Target, a Cro/CI family transcriptional regulator from Bacilli: MEEKINHGDLFTERMYYYMRQKNLTLHRVSVLAGVTNSTLSNIVYRKSAPKLDTIYKVCNGLNVSVKDFFDFPPYNK

Starting nanobody, numbered sequentially along its chain: QLQLVESGGGLVQAGGSMRLSCAASRNIGLMVTGWHRQAPGKQRELVAKIEFRTITYADSVKGRFTISRDNTKNTVYLQMNSLKVEDTAVYYCAAEDIAEGKDYWGQGTQVTVSS

Modelled complex:
């Protein structure tokens, strides 16, 4: 069966990778990124794909470039 | 407020198999979940963990143990094959809630491998 890509899940996985590395909670990321808790909660718990604006803000909040954030399959090919 | 309850431990002969279960009181699908073990007089060590799509095994169990998770049952499993006496330990289920920054541990289940 061909795997269907859920971009919200991939974003969550990568965001959690950096959160774990930097010892950050989801609430702390929302503060650093300047987004609401519900914005991140919808991505994480309801698996919604993030808007480009949200991606940019989260990357800035994590102090990671958008390029480095997406440096994993399928985005890095 | 997450409870983890291990089951399935006991006495098994070397070369045998055993399956451990860890029942969680709520959804653990977004948590880093896994198994640790502690032999008498030794430090607790990682056995296996699931972090999203990544599964990690300790070198000492690779090829013999398999971790899996059933999110519909909120349960994590450890299938242990080709058991050795040195696998004797108390096995602990663990879950790390990255979003909240909290770790949870079960009470442990004894696994004893006899020759």
């Amino acid at each position: 069966m061909e795997e269907k890509i859920n971009h919200g899940d991939l974003f969550t996985e990568r965001m959690y990778y950096y959160m774990r590395q930097k010892n950050l909670t989801l609430h702390r990321v929302s503060v650093l990124a300047g987004v609401t808790n519900s914005t991140l909660s919808n991505i994480v718990y309801r698996k919604s794909a993030p808007k480009l604006d949200t991606i940019y803000k989260v990357c800035n909040g994590l102090n990671v470039s958008v390029k480095d954030f997406f440096d994993f399959p399928p985005y890095n090919k | 407020q997450l409870q983890l309850v291990e089951s399935g431990g006991g006495l098994v002969q070397a070369g045998g198999s055993m399956r451990l279960s860890c029942a969680a009181s709520r959804n653990i699908g977004l948590m880093v979940t896994g198994w640790h073990r502690q032999a008498p007089g030794k430090q607790r060590e990682l056995v296996a963990k699931i972090e999203f799509r990544t599964i990690t095994y300790a070198d000492s169990v690779k090829g013999r143990f398999t971790i899996s998770r059933d999110n519909t049952k909120n349960t994590v499993y450890l299938q242990m094959n080709s058991l050795k006496v040195e696998d004797t330990a108390v096995y602990y289920c663990a879950a790390e809630d990255i979003a909240e920054g909290k770790d949870y541990w079960g009470q442990g289940t004894q696994v004893t491998v006899s020759s």

Every structure and effect on binding described here is computed rather than measured.

## Arg53Leu

The binder's Arg53, in CDR2, forms a salt bridge with target Glu13. Does Arg53Leu improve binding?

No, predicted binding is far worse, and the starting design stays. Leucine cannot be placed reliably, but losing the charge pair is a likely cause.

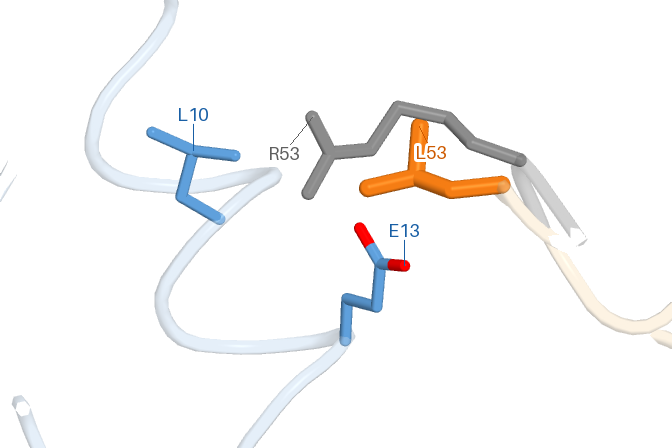
Arg53Leu overlaid on the earlier pose, with the old side chain gray, the new one orange, and target Leu10 and Glu13 blue. In every panel, a dashed line is a polar contact in that particular model; some don't hold up in repeat predictions, and the text doesn't count them.

## Leu30Val

The binder's Leu30, in CDR1, rests against target Val44 and Tyr45. In which direction does Leu30Val push binding?

Upward in the prediction, so this variant becomes the current lead. Valine keeps both contacts, binder Phe52 gains target Thr12, and binder Lys49 no longer sits near the like-charged target Arg20. The shorter side chain may let the binder settle more comfortably.

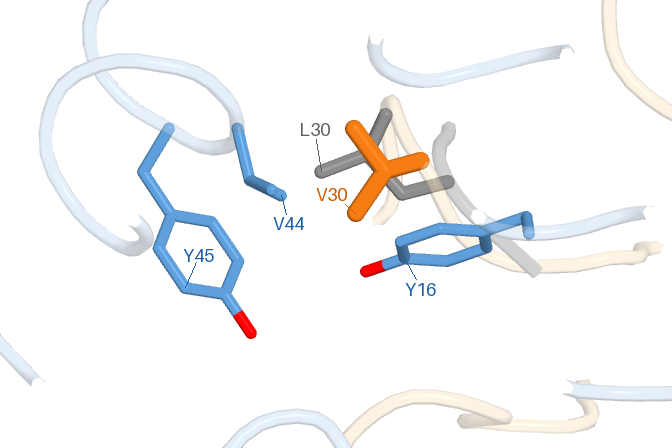
Leu30Val beside target Tyr16, Val44 and Tyr45.

## Glu51Asn

The binder's Glu51, in CDR2, forms a salt bridge with target Arg20. Which binds more strongly, Glu51Asn or the current lead?

The current lead, by a wide predicted margin. The variant's placement is uncertain, but neutral asparagine presumably cannot replace the acid.

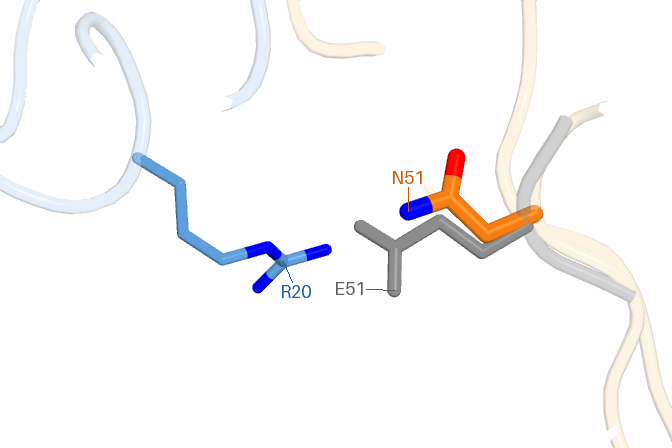
Glu51Asn overlaid on the earlier pose, with target Arg20.

## Gly29Arg

The binder's Gly29, in CDR1, makes no consistent target contact. Does Gly29Arg make the binder stickier?

Yes, it is predicted to be stickier, and the substitution is kept. Arginine forms a salt bridge with target Asp9, hydrogen-bonds to the backbone of target Val44 and lies against target Lys47. These gains apparently outweigh repulsion from that lysine.

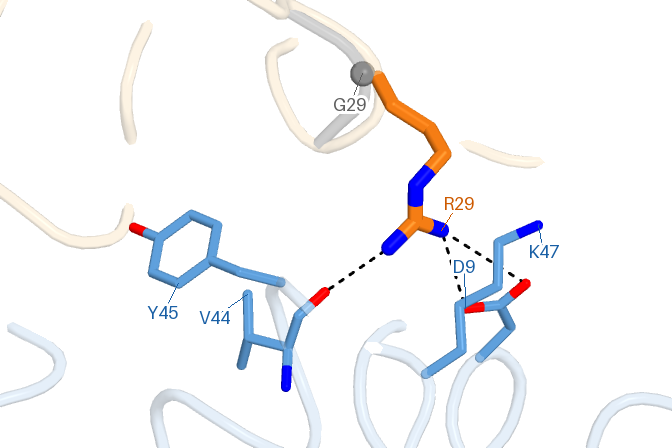
Gly29Arg with target Asp9, Val44, Tyr45 and Lys47.

## Glu96Tyr

The binder's Glu96, in CDR3, also pairs with target Arg20. Does Glu96Tyr enhance affinity over the current lead?

No, computed affinity is diminished. Tyrosine finds no lasting partner, while target Arg20 loses contact with binder Ile98 and again lies near binder Lys49. The arginine's charge is probably less well balanced.

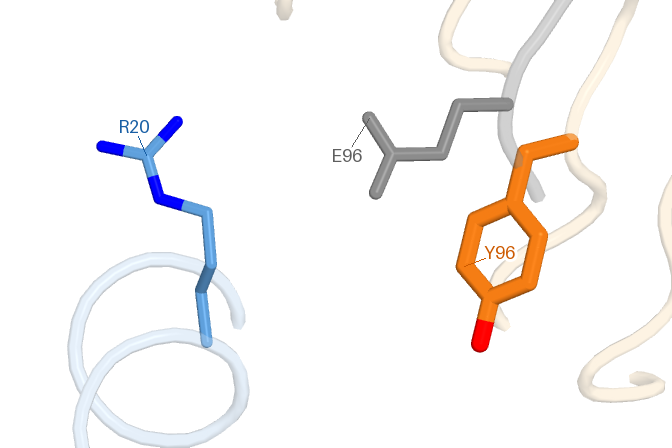
Glu96Tyr with target Arg20.

## Glu51Pro

Does Glu51Pro, replacing the binder's CDR2 acid that pairs with target Arg20, improve binding?

No, modelled binding is far worse, and no dependable arrangement emerges. Like asparagine, proline removes the charge, which may explain both results. It could also distort the loop.

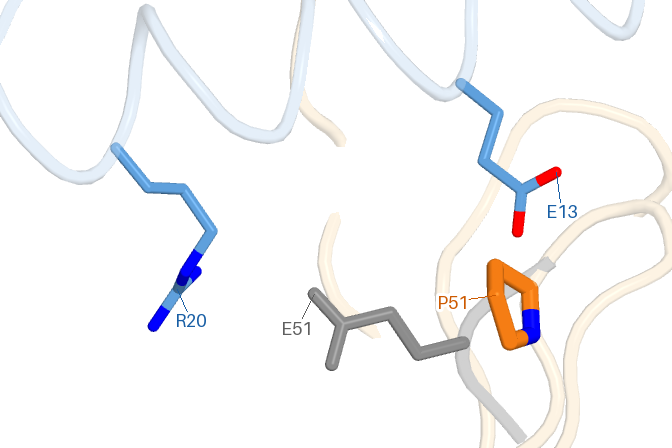
Glu51Pro with target Glu13 and Arg20.

## Arg29Ile

The binder's Arg29 reaches target Asp9, Val44 and Lys47. Which way does Arg29Ile move binding?

Sharply downward in the prediction. The new contacts are uncertain, but isoleucine's side chain can form neither a salt bridge nor a hydrogen bond, which likely accounts for the drop.

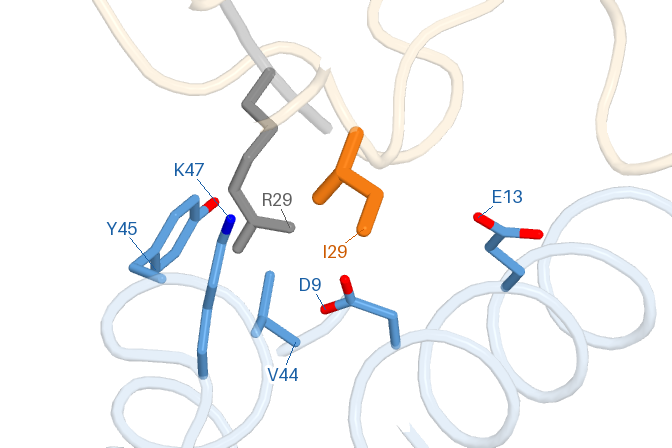
Arg29Ile with target Asp9, Glu13, Val44, Tyr45 and Lys47.

## Ile98Ser

The binder's Ile98, in CDR3, nestles against target Tyr16, Met19 and Arg20. Which binds more strongly, Ile98Ser or the current lead?

The current lead is predicted to be far stronger. Serine touches only target Tyr16. Some contacts form elsewhere, but binder Val30, Glu96 and Ala99 lose interactions with target Tyr45, Arg20 and Leu26, respectively. Isoleucine's nonpolar bulk probably helps seat the whole interface.

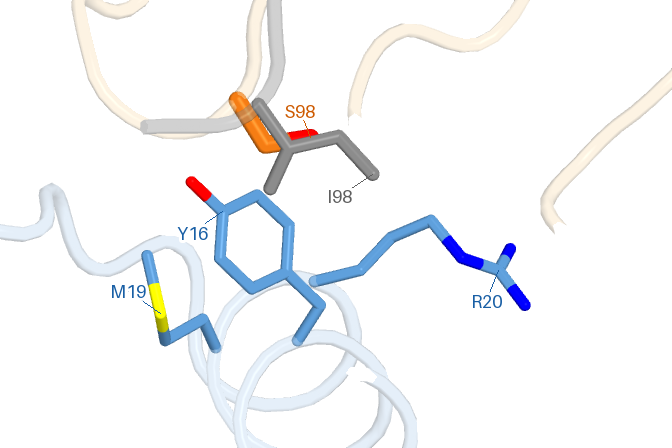
Ile98Ser with target Tyr16, Met19 and Arg20.

## Arg29Phe

The binder's Arg29 makes polar bonds to target Asp9 and Val44. Does Arg29Phe make the binder stickier?

No, it is computed to be much less sticky. Phenylalanine merely leans on target Asp9, and binder Val30 picks up target Tyr16. Such packing seems a poor exchange for the polar bonds.

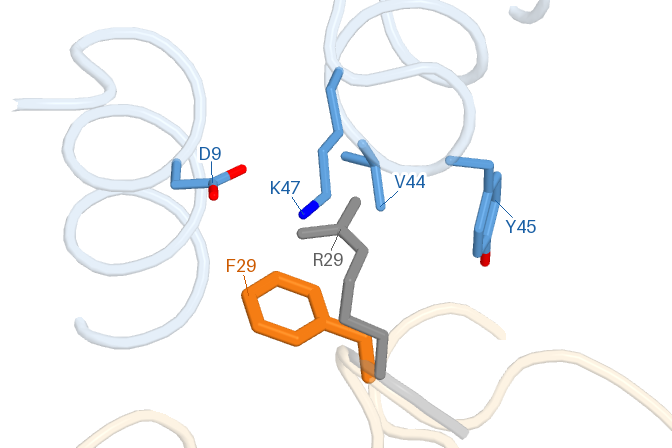
Arg29Phe with target Asp9, Val44, Tyr45 and Lys47.

## Val32Gly

The binder's Val32, in CDR1, only grazes target Arg20. Does Val32Gly enhance affinity?

No, predicted affinity is comparable, and valine stays. Glycine has no regular partner. Binder Val30 gains a backbone hydrogen bond to target Tyr16 and binder Phe52 reaches target Asp9, but binder Lys49 nears target Arg20. Valine seems to contribute little, and these shifts may cancel.

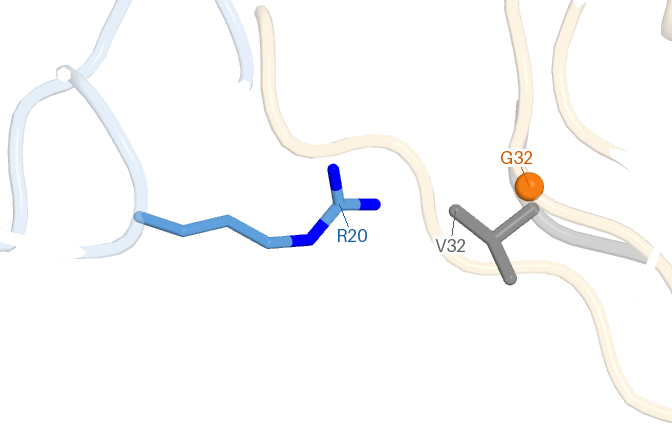
Val32Gly with target Arg20.

## Arg29Leu

In which direction does binding go with Arg29Leu, which replaces the binder's link to target Asp9, Val44 and Lys47?

Steeply downward, as modelled, with no trustworthy placement. Leucine fares like isoleucine and phenylalanine, suggesting that nonpolar bulk of various shapes cannot stand in for arginine's polar tip.

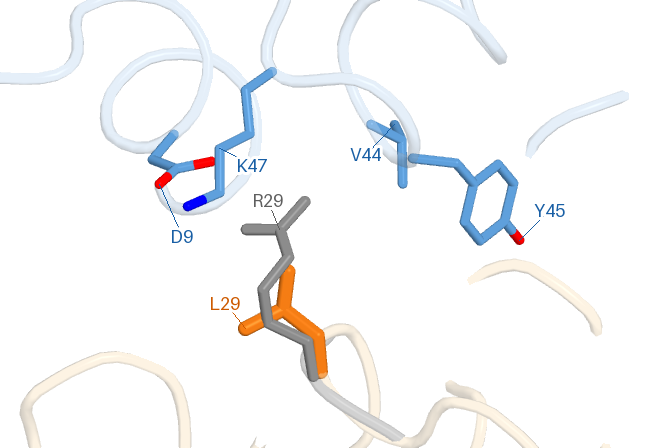
Arg29Leu overlaid on the earlier pose, with target Asp9, Val44, Tyr45 and Lys47.

## Arg29Lys

The binder's Arg29 engages both target Asp9 and the backbone of target Val44. How does Arg29Lys rank against the current lead?

The current lead is expected to bind more strongly. Lysine keeps the salt bridge but loses the hydrogen bond and the packing against target Lys47, whose like charge remains close. The loss is smaller than with the nonpolar replacements, so charge probably supplies part of the benefit and arginine's broad guanidinium group adds more.

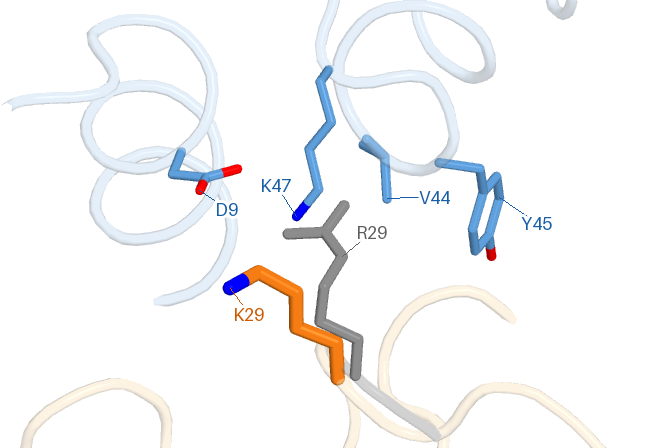
Arg29Lys with target Asp9, Val44, Tyr45 and Lys47.

## Gly101Leu

The binder's Gly101, in CDR3, just brushes target Thr25. Does Gly101Leu make the binder stickier?

No, it is predicted to be about equally sticky, and glycine stays. Leucine lies against target Asn23, Leu24 and Thr25. The contacts do not explain why this brings no gain.

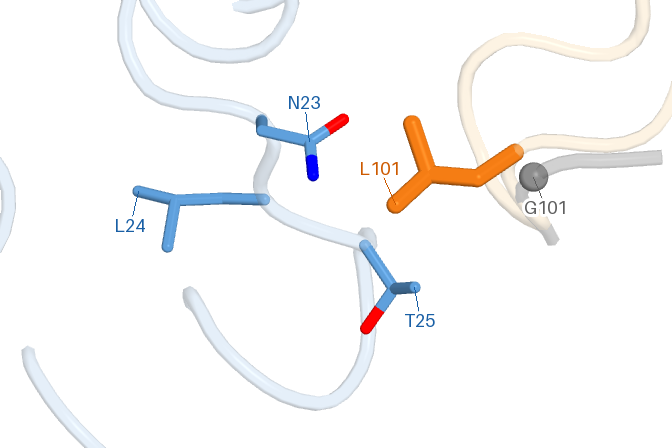
Gly101Leu with target Asn23, Leu24 and Thr25.

## Val30Phe

The binder's Val30 sits against target Val44 and Tyr45. Does Val30Phe enhance affinity?

No, computed affinity is greatly diminished. The ring meets target Asp9, Thr12 and Tyr16 instead. Binder Arg29 loses its hydrogen bond to target Val44, and binder Phe52 leaves target Thr12. Phenylalanine appears too large for valine's site and disturbs its neighbours.

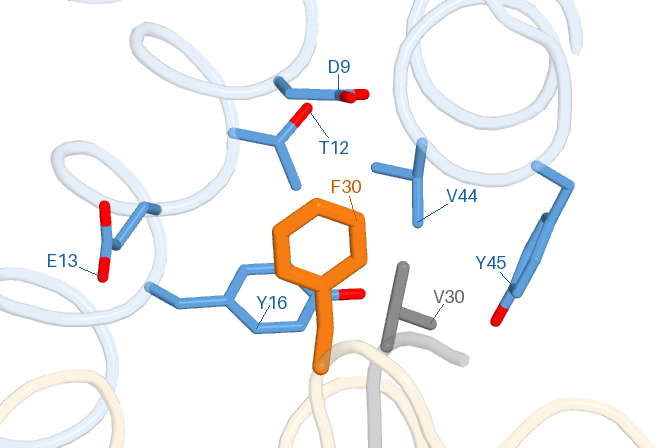
Val30Phe with target Asp9, Thr12, Tyr16, Val44 and Tyr45.

## Val30Ile

Does Val30Ile, adding one carbon where the binder meets target Val44 and Tyr45, improve binding?

No, predicted binding is worse. Isoleucine touches the same residues, so contacts alone give no explanation. Valine's advantage over leucine, isoleucine and phenylalanine suggests limited room.

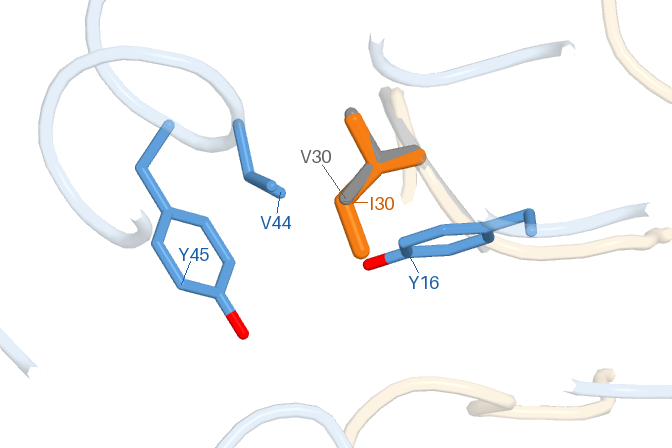
Val30Ile with target Tyr16, Val44 and Tyr45.

## Val32Asp

The binder's Val32 makes only glancing contact with target Arg20. Which way does Val32Asp push binding?

Upward in the prediction, making this variant the current lead. Aspartate forms a salt bridge with target Arg20, which now also lies against binder Glu51 and gives up its bridge to binder Glu96. Since glycine here made little difference, the gain probably comes from a well-placed negative charge.

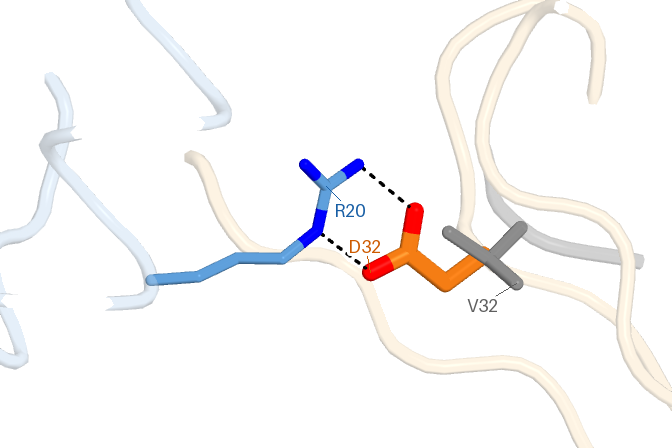
Val32Asp with target Arg20.

## Arg53Tyr

The binder's Arg53 now holds target Glu13 through a salt bridge, packing and a backbone hydrogen bond. Which binds more strongly, Arg53Tyr or the current lead?

The current lead, by a large computed margin. The variant's position cannot be pinned down. Tyrosine and leucine both lack positive charge, the likely requirement here.

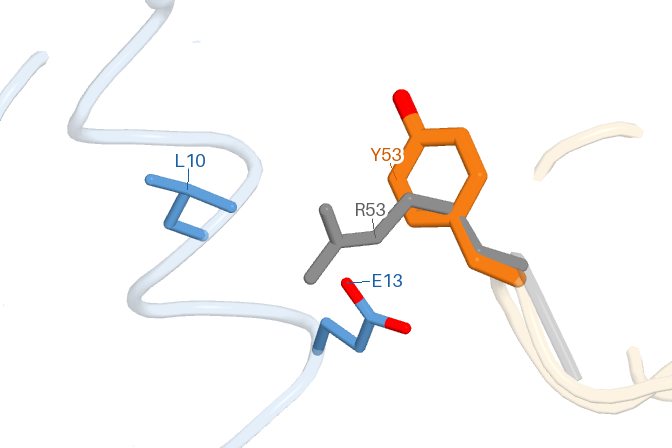
Arg53Tyr overlaid on the earlier pose, with target Leu10 and Glu13.

## Asp103Asn

The binder's Asp103, in CDR3, has no persistent target contact. Does Asp103Asn make the binder stickier?

No, predicted binding is about the same, and aspartate stays. Asparagine finds no partner either, so the charge here probably matters little.

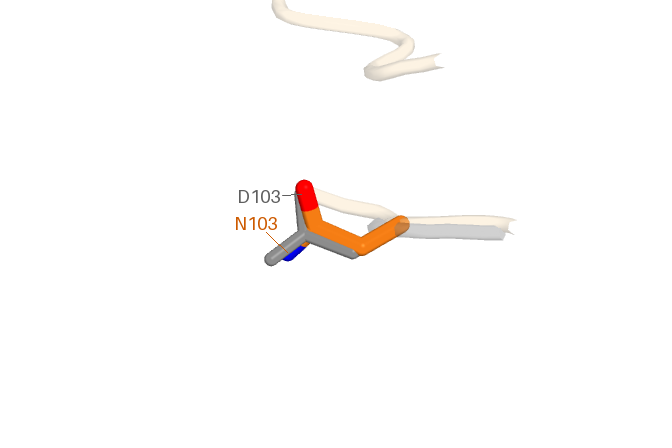
Asp103Asn, with no target residue close enough to draw.

## What the predictions favor

The best design carries Gly29Arg/Leu30Val/Val32Asp. It is predicted to bind far better than the starting nanobody, with a confidently modelled interface.

Its sequence: QLQLVESGGGLVQAGGSMRLSCAASRNIRVMDTGWHRQAPGKQRELVAKIEFRTITYADSVKGRFTISRDNTKNTVYLQMNSLKVEDTAVYYCAAEDIAEGKDYWGQGTQVTVSS

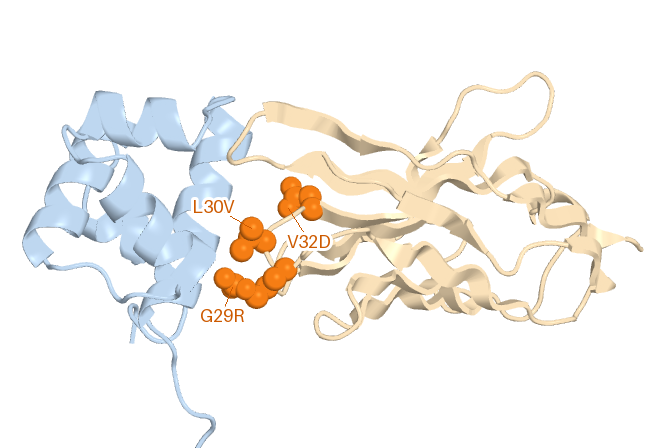
The whole final complex, with the target pale blue, the binder pale orange and the Gly29Arg/Leu30Val/Val32Asp side chains as orange spheres.

The predictions favor a binder that answers the charges on the target's helical surface: arginine at 29 for target Asp9 and the Val44 backbone, arginine at 53 for target Glu13, and acids at 32 and 51 for target Arg20. Binder Glu96 mattered before Asp32 arrived and was not retested afterward.

They also favor nonpolar side chains of fitting size: a compact valine at 30 against target Val44 and Tyr45, and isoleucine at 98 against target Tyr16, Met19 and Arg20. Binder Phe52 covers target Thr12, Glu13 and Tyr16, and binder Ala99 hydrogen-bonds backbone to backbone with target Leu26, though neither was varied.

The predictions argue against neutralizing binder positions 29, 51 or 53, swapping arginine for lysine at 29, enlarging 30, or putting a small polar residue at 98. Leucine at 101 and asparagine at 103 are tolerated but bring no expected gain.